# Design review: an antibody Fv against a Campylobacter putative acetyltransferase

The starting design was an antibody Fv, a pair of heavy and light variable domains, modelled against a putative acetyltransferase from Campylobacter. All structures and outcomes described here were computed, and none was measured in an experiment.

Target sequence: MFKIKELEEKDLSTLVAMLKELAEYENMLDEFKCDESILKKSLLKEKYAQALILEYDNKPIGYVIYFFNFSSFWGRGGIYLEDLYIRKEFRKRGFAKEVFKYLARICKEKDLKRIEWVCLRDNDLGINFYEKLGAKDMSVKWLTYRLDGENLEALL

Starting design: VH: QVQLQQSGPRLVRPSQTLSLTCAISGDSNPDDVYRWSWIRQSPSRGLEWLGRTLYGISWRNDYAVSVKSRITVNPDTSRNQFTLQLNSVTPEDTALYYCARRVSTDDKAYFDYWGQGTLVTVSS VL: QSALTQPASVSGSPGQSITISCTGTSSVAGYMGRVTWYQQHPDKAPKVLLYYLNKRPSGVSSRFSGSKSGNTASLTISGLQAEDQADYHCSSLAKRELFVFGGGTKLTVL

This is the structural model for those sequences.
Amino acid sequence: MFKIKELEEKDLSTLVAMLKELAEYENMLDEFKCDESILKKSLLKEKYAQALILEYDNKPIGYVIYFFNFSSFWGRGGIYLEDLYIRKEFRKRGFAKEVFKYLARICKEKDLKRIEWVCLRDNDLGINFYEKLGAKDMSVKWLTYRLDGENLEALL
Amino acid sequence: QVQLQQSGPRLVRPSQTLSLTCAISGDSNPDDVYRWSWIRQSPSRGLEWLGRTLYGISWRNDYAVSVKSRITVNPDTSRNQFTLQLNSVTPEDTALYYCARRVSTDDKAYFDYWGQGTLVTVSS
Amino acid sequence: QSALTQPASVSGSPGQSITISCTGTSSVAGYMGRVTWYQQHPDKAPKVLLYYLNKRPSGVSSRFSGSKSGNTASLTISGLQAEDQADYHCSSLAKRELFVFGGGTKLTVL
């Protein structure tokens, strides 16, 4: 039975384990800095993002990290989907679609008007899935900028 | 097993259009996502991805910046093939041209099948 | 110039380990964890050796391994054999191009 539940403190070690799985898969372990203490502070105390645990037959099979954002032209909130991760053996069972349905219900309840995310431009499997949902590629018009590390520090 | 069989002329004059066809045969896993590309190889530039065509839900082509103004890649699903057209060729377009399939699954994405290659010479 | 830079040639003796580098410019920075390596023997199409930096398709020898440090990905061939004599190409996603390839490295087995 597939279930989606909100992160609780008891789930932090499981979330760290799955974040490590994704980082290893992406060859990003050398950049992986998370632990339970950091995630407790960020997700449960400060609440910079929301986290969900995906379960099948009461066993963790994935996670979702998302946060709320805003559209100035619409004057309405939305969801930014930071991570959607499902363990390989549970993929292609419609669970990713169930996650998007869950997020859509949050949007209805909170009067949020869109869900946004990014993916690598060569992720053809993911792109195929997103377009079946009716999502649109918005990247033609907009550049994405990030200021971090030494360059961010230089402004202090 | 999948095979990509190329055809087309091997000599093209400057300013003309280079046209190649890639015929696809064999079985593919219907659960996987596939994309179809043209890639060329020359001693001076090595391997160069030129462009691709997408079948499926969204119909669009992606092209390399260096050839974007001159290239068209077209699917022909009724004949299970796709074509390359490269307009206004110069001797710098002389290369070994490959068609290639890219597979995308849960944990892999790479060019898994390549055509046999067609050496195209652009010369007057 | 290519967004991925490889040495033009490397050589080694049978049984040695050798490393082929693939260094990205700013246009491929951030994508080096997803580098793909292809082997190409004379008169043949390229064949994938490693994808996602260090993953091997079925049938590829464990003598081939991949790693990265910063903007440089490395292909290591251990226990060098005569049949490893070939051209080796790295590829990646890039900022402005869907796919880019390095210039290729000719490996000579002495």

Numbering is sequential along each chain. Binder residues are marked heavy or light, and all others belong to the target.

In the starting model, heavy R35, heavy R52 and heavy R102 formed salt bridges with target D124, and heavy R102 also reached D122. Elsewhere the charges were reversed, with heavy D32 and heavy D107 pairing with target K92 and K88, respectively. CDR-L3 lay along the target loop from L120 to D122, while CDR-L2 met Y25 and N27. Each step was made from the best design so far, the incumbent, and compared with it.

## CDR-H3 and neighbouring CDR-H2

Step 1, heavy S58R + heavy D107W, was strongly disfavored by the calculation. Heavy S58 in CDR-H2 had only grazed target E131, whereas heavy D107 in CDR-H3 had paired with K88 and made a backbone hydrogen bond to Y25. The variant could not be placed reliably. Trading a salt bridge for a bulky indole was a plausible cause, but the new arginine may have contributed.

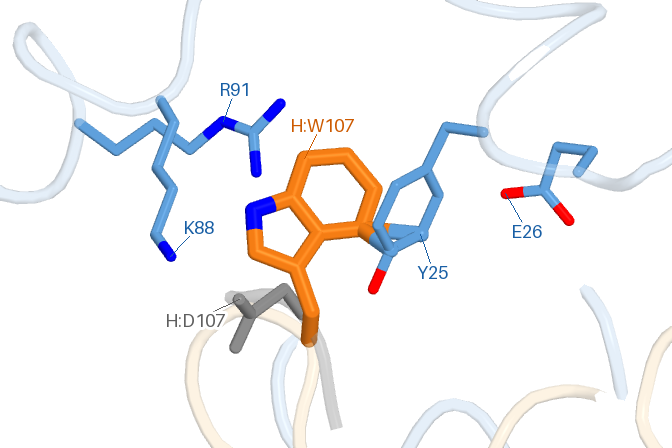
Heavy D107W is shown with the old side chain in gray, the new one in orange, and target Y25, E26, K88 and R91 in blue. Throughout, dashed lines are the polar contacts of just the one model drawn; only those that persist from model to model count as bonds in the text.

Step 2, heavy R102K + heavy S104V, was predicted to weaken binding. In CDR-H3, the arginine had bridged target D122 and D124, and the serine had hydrogen-bonded to the backbone of L125. Lysine keeps the charge but lacks arginine's broad hydrogen-bonding group, and valine has no hydroxyl. Either loss could have mattered, and no dependable pose emerged to tell them apart.

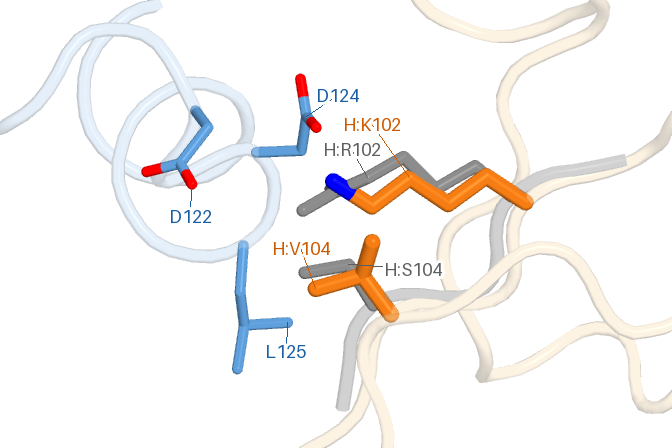
Heavy R102K + heavy S104V are shown with target D122, D124 and L125.

Step 3 made heavy R102P alone, and the predicted effect was strongly negative. The variant's position on the target was uncertain. Proline cannot replace the salt bridges to D122 and D124, and its ring may also have distorted the loop.

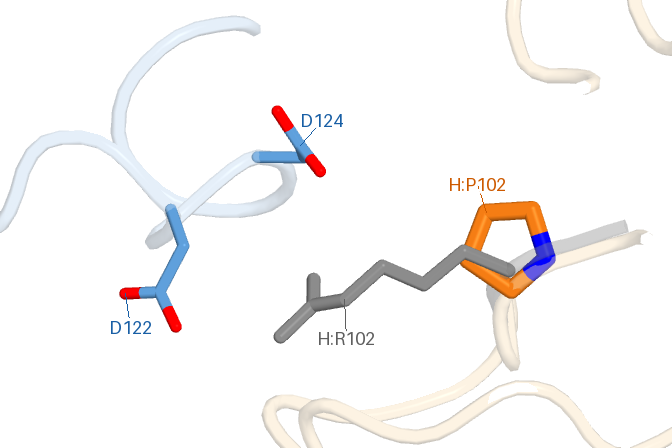
Heavy R102P is overlaid on the incumbent's pose beside target D122 and D124.

## CDR-L3 and the heavy-chain aspartates

In step 4, light K95E was far inferior by the score. This CDR-L3 lysine had made a backbone hydrogen bond to target R121, and the variant gave no trustworthy complex. A backbone contact does not explain such sensitivity to the side chain, although a new negative charge might have been repelled by nearby target D122.

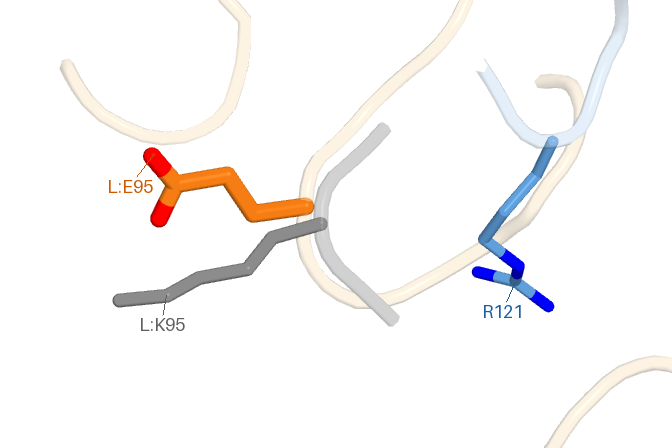
Light K95E is shown with target R121.

Step 5, heavy D31Q + light L98Q, was predicted to weaken binding greatly. Heavy D31 in CDR-H1 had made a backbone hydrogen bond to target K92, and light L98 in CDR-L3 had rested against R121. The new contacts could not be established. Losing an acid near the lysine or a nonpolar surface against the arginine could each have been costly.

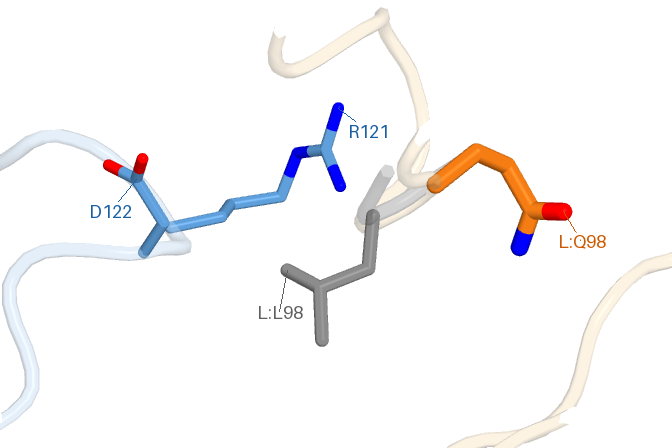
Light L98Q is overlaid on the incumbent's pose beside target R121 and D122.

Step 6 combined heavy D106E + heavy D107W, which the calculation strongly disfavored. These adjacent CDR-H3 aspartates had fitted against target Y25, K88 and R91, and their larger replacements yielded no reliable arrangement. Both variants carrying the tryptophan had now fared badly, casting suspicion on it without isolating it.

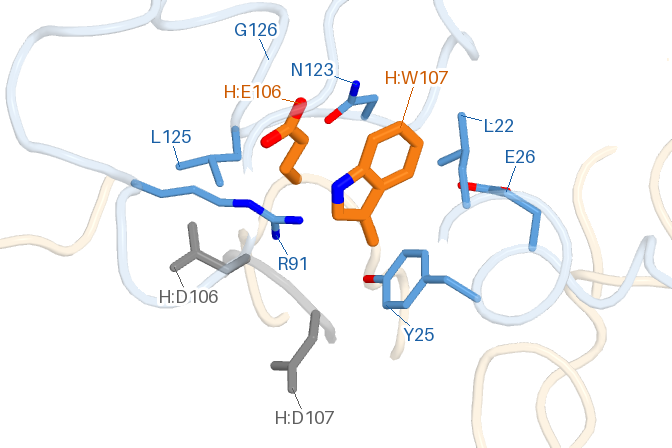
Heavy D106E + heavy D107W are overlaid on the incumbent's pose among target residues including Y25, E26, R91 and L125.

In step 7, light K95A left predicted binding essentially unchanged, and the starting design remained the incumbent. Alanine preserved the backbone hydrogen bond to target R121. The lysine side chain therefore appeared dispensable, suggesting that the penalty in step 4 came from introducing glutamate.

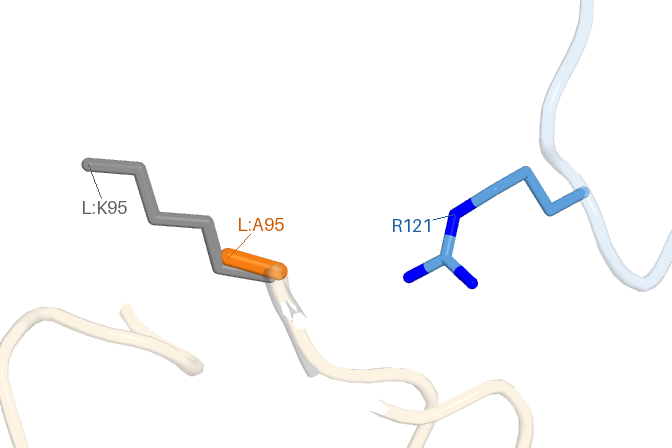
Light K95A is shown with target R121.

## Around target L120 and the D124 helix

Step 8, heavy G56T + light Y31F, was superior by the score and became the incumbent. The CDR-H2 glycine had made no lasting contact, whereas threonine lay against target E131 and hydrogen-bonded to it. In CDR-L1, phenylalanine kept the tyrosine's packing with L120, and nearby light R34 gained a salt bridge to D122. The added contact with the helix was an attractive explanation, but neither mutation was tested alone.

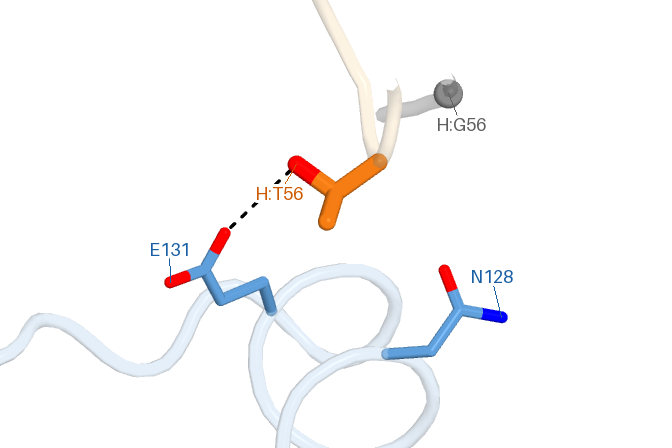
Heavy G56T is shown with target N128 and E131.

For step 9, heavy R35S, the predicted effect was positive, and the mutation was carried forward with the previous pair. In CDR-H1, a salt bridge to target D124 gave way to a serine hydrogen bond. Heavy L54 now packed against D124, and heavy T56 against I127 and N128. With heavy R52 and heavy R102 already pairing with that aspartate, another arginine may have crowded the site, and a small polar residue perhaps let CDR-H2 settle closer.

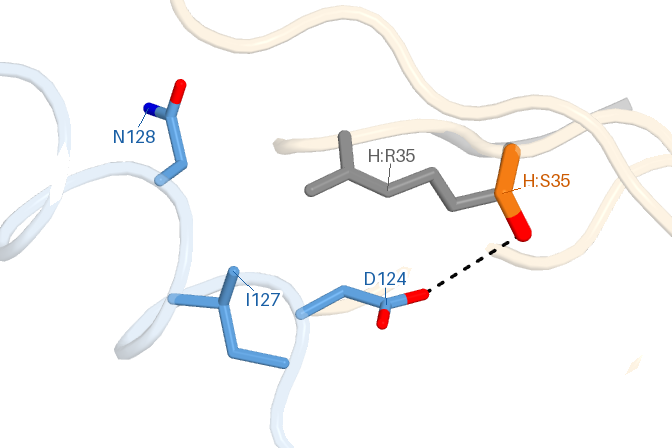
Heavy R35S is shown with target D124, I127 and N128.

## The light chain at target R121 and Y25

Step 10, light L93Y, was inferior by the score to the new incumbent. The CDR-L3 leucine had lain across target L120, R121 and D122. Tyrosine added a hydrogen bond to R121 but lost L120, and the backbone hydrogen bonds from light A94 and light K95 to R121 disappeared. The larger ring probably disturbed the loop's fit, costing more than its new bond returned.

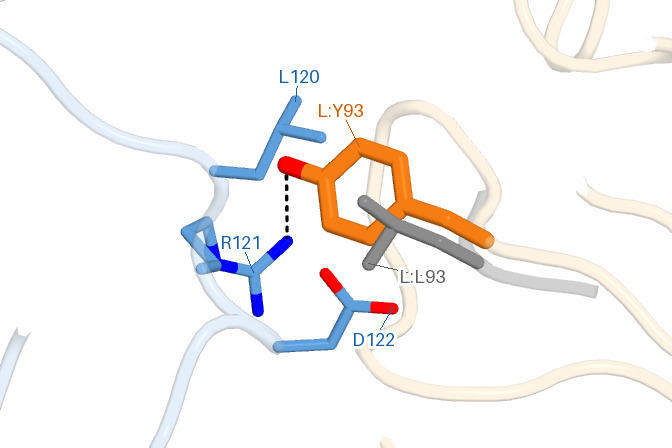
Light L93Y is shown with target L120, R121 and D122.

Light K55R, in step 11, had a neutral predicted effect and was not retained. The CDR-L2 lysine had leaned on target Y25, and arginine added hydrogen bonding to that residue, including its backbone. Meanwhile, a backbone hydrogen bond to Y25 shifted from heavy D107 to heavy D106. The extra polar contacts may simply have replaced similar bonds to water.

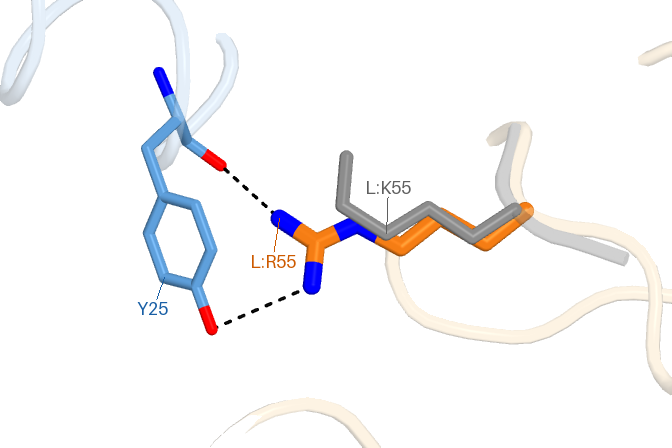
Light K55R is shown with target Y25.

## CDR-H3 between the acidic and basic patches

Step 12, heavy S104Q, was disfavored by the calculation. Glutamine still touched target D124 and L125 but lost the serine's hydrogen bond to the L125 backbone. A short hydroxyl-bearing side chain seemed to suit that distance, a reading also consistent with the valine-containing variant in step 2.

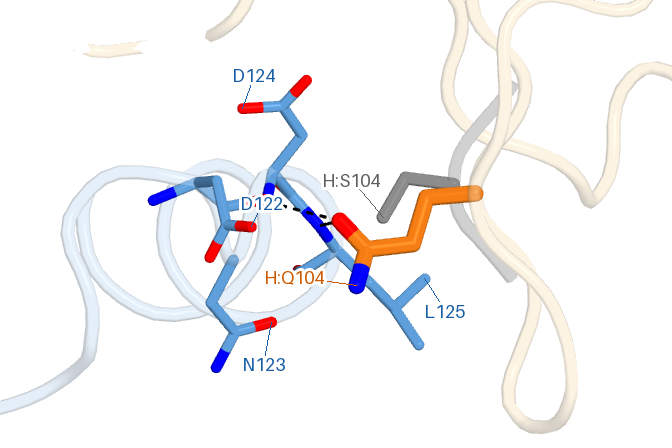
Heavy S104Q is shown with target D122, N123, D124 and L125.

In step 13, heavy D106L was predicted to weaken binding. In the incumbent, the aspartate formed a salt bridge with target K88 and a backbone hydrogen bond to R91. Leucine lost these while staying against R91 and K92 and reaching L125. The added hydrophobic contact apparently did not repay the loss of polar interactions in this basic patch.

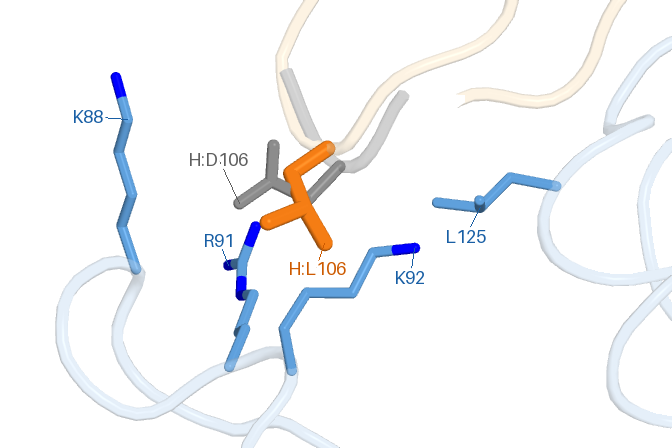
Heavy D106L is shown with target K88, R91, K92 and L125.

Step 14, heavy R102N + heavy D106E, had a large negative predicted effect. Asparagine only brushed target D124, giving up the arginine's salt bridges to D122 and D124. Glutamate kept its charge but no longer paired with K88, and its backbone bonded to Y25 instead of R91. Heavy R60, heavy D107 and light K68 also lost contacts, while light E97 gained a backbone hydrogen bond to R121. Earlier steps made the missing arginine a likely contributor, though its share could not be separated.

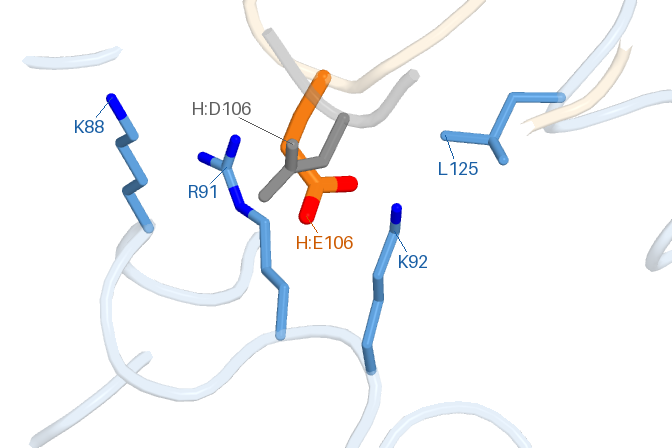
Heavy D106E is shown with target K88, R91, K92 and L125.

## CDR-H1 and CDR-L2

Step 15, heavy D31N + light Y52F, scored about level with the incumbent and was not adopted. Heavy D31 by then only skimmed target K92 and L125, and asparagine stayed marginally in touch with K92. Phenylalanine preserved the light-chain tyrosine's packing against Y25 and its backbone hydrogen bond to N27. Neither the aspartate's charge nor the tyrosine's hydroxyl appeared important.

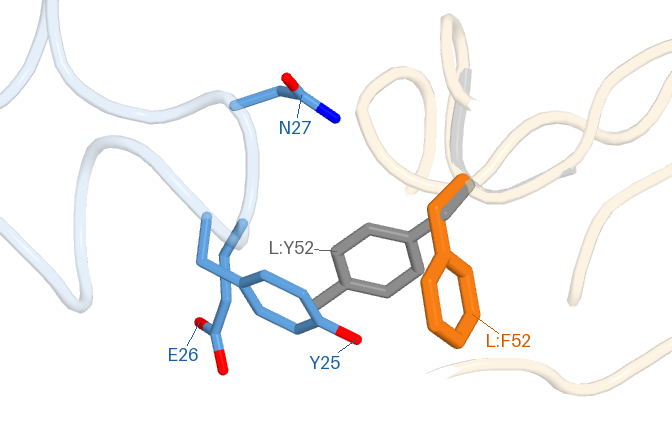
Light Y52F is shown with target Y25, E26 and N27.

## The whole interface

The best design was the incumbent from step 9, carrying heavy R35S + heavy G56T + light Y31F. It was far superior to the start by the score, and its interface was predicted with confidence.

Final design: VH: QVQLQQSGPRLVRPSQTLSLTCAISGDSNPDDVYSWSWIRQSPSRGLEWLGRTLYTISWRNDYAVSVKSRITVNPDTSRNQFTLQLNSVTPEDTALYYCARRVSTDDKAYFDYWGQGTLVTVSS VL: QSALTQPASVSGSPGQSITISCTGTSSVAGFMGRVTWYQQHPDKAPKVLLYYLNKRPSGVSSRFSGSKSGNTASLTISGLQAEDQADYHCSSLAKRELFVFGGGTKLTVL

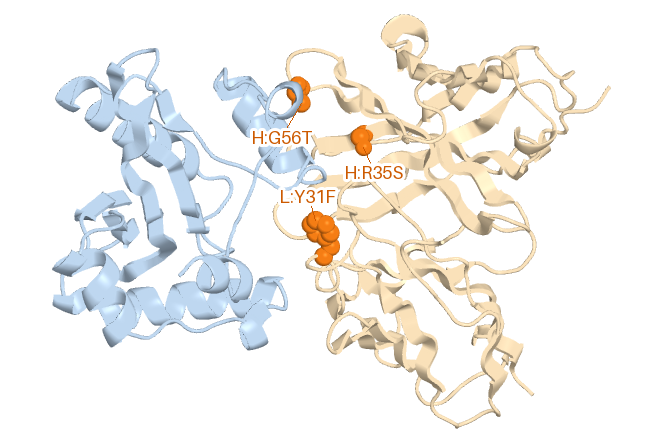
The final complex is shown with the target in pale blue, the binder in pale orange, and side chains that differ from the start as orange spheres.

The predictions favored a CDR-H3 that matched both charged patches on the target: arginine at heavy 102 for D122 and D124, and aspartates at heavy 106 and 107 for K88. They also favored serine at heavy 104 for the L125 backbone and at heavy 35 for D124. Threonine at heavy 56 fitted against the helix, although its benefit was seen only together with light Y31F.

On the light chain, leucine was preferred to tyrosine at position 93, where it preserved the neighbouring backbone bonds to target R121. Alanine at light 95, arginine at light 55 and phenylalanine at light 52 were tolerated without predicted gain. The calculations argued against glutamate at light 95, replacing heavy R102, and enlarging the short polar residues at heavy 104, 106 and probably 107.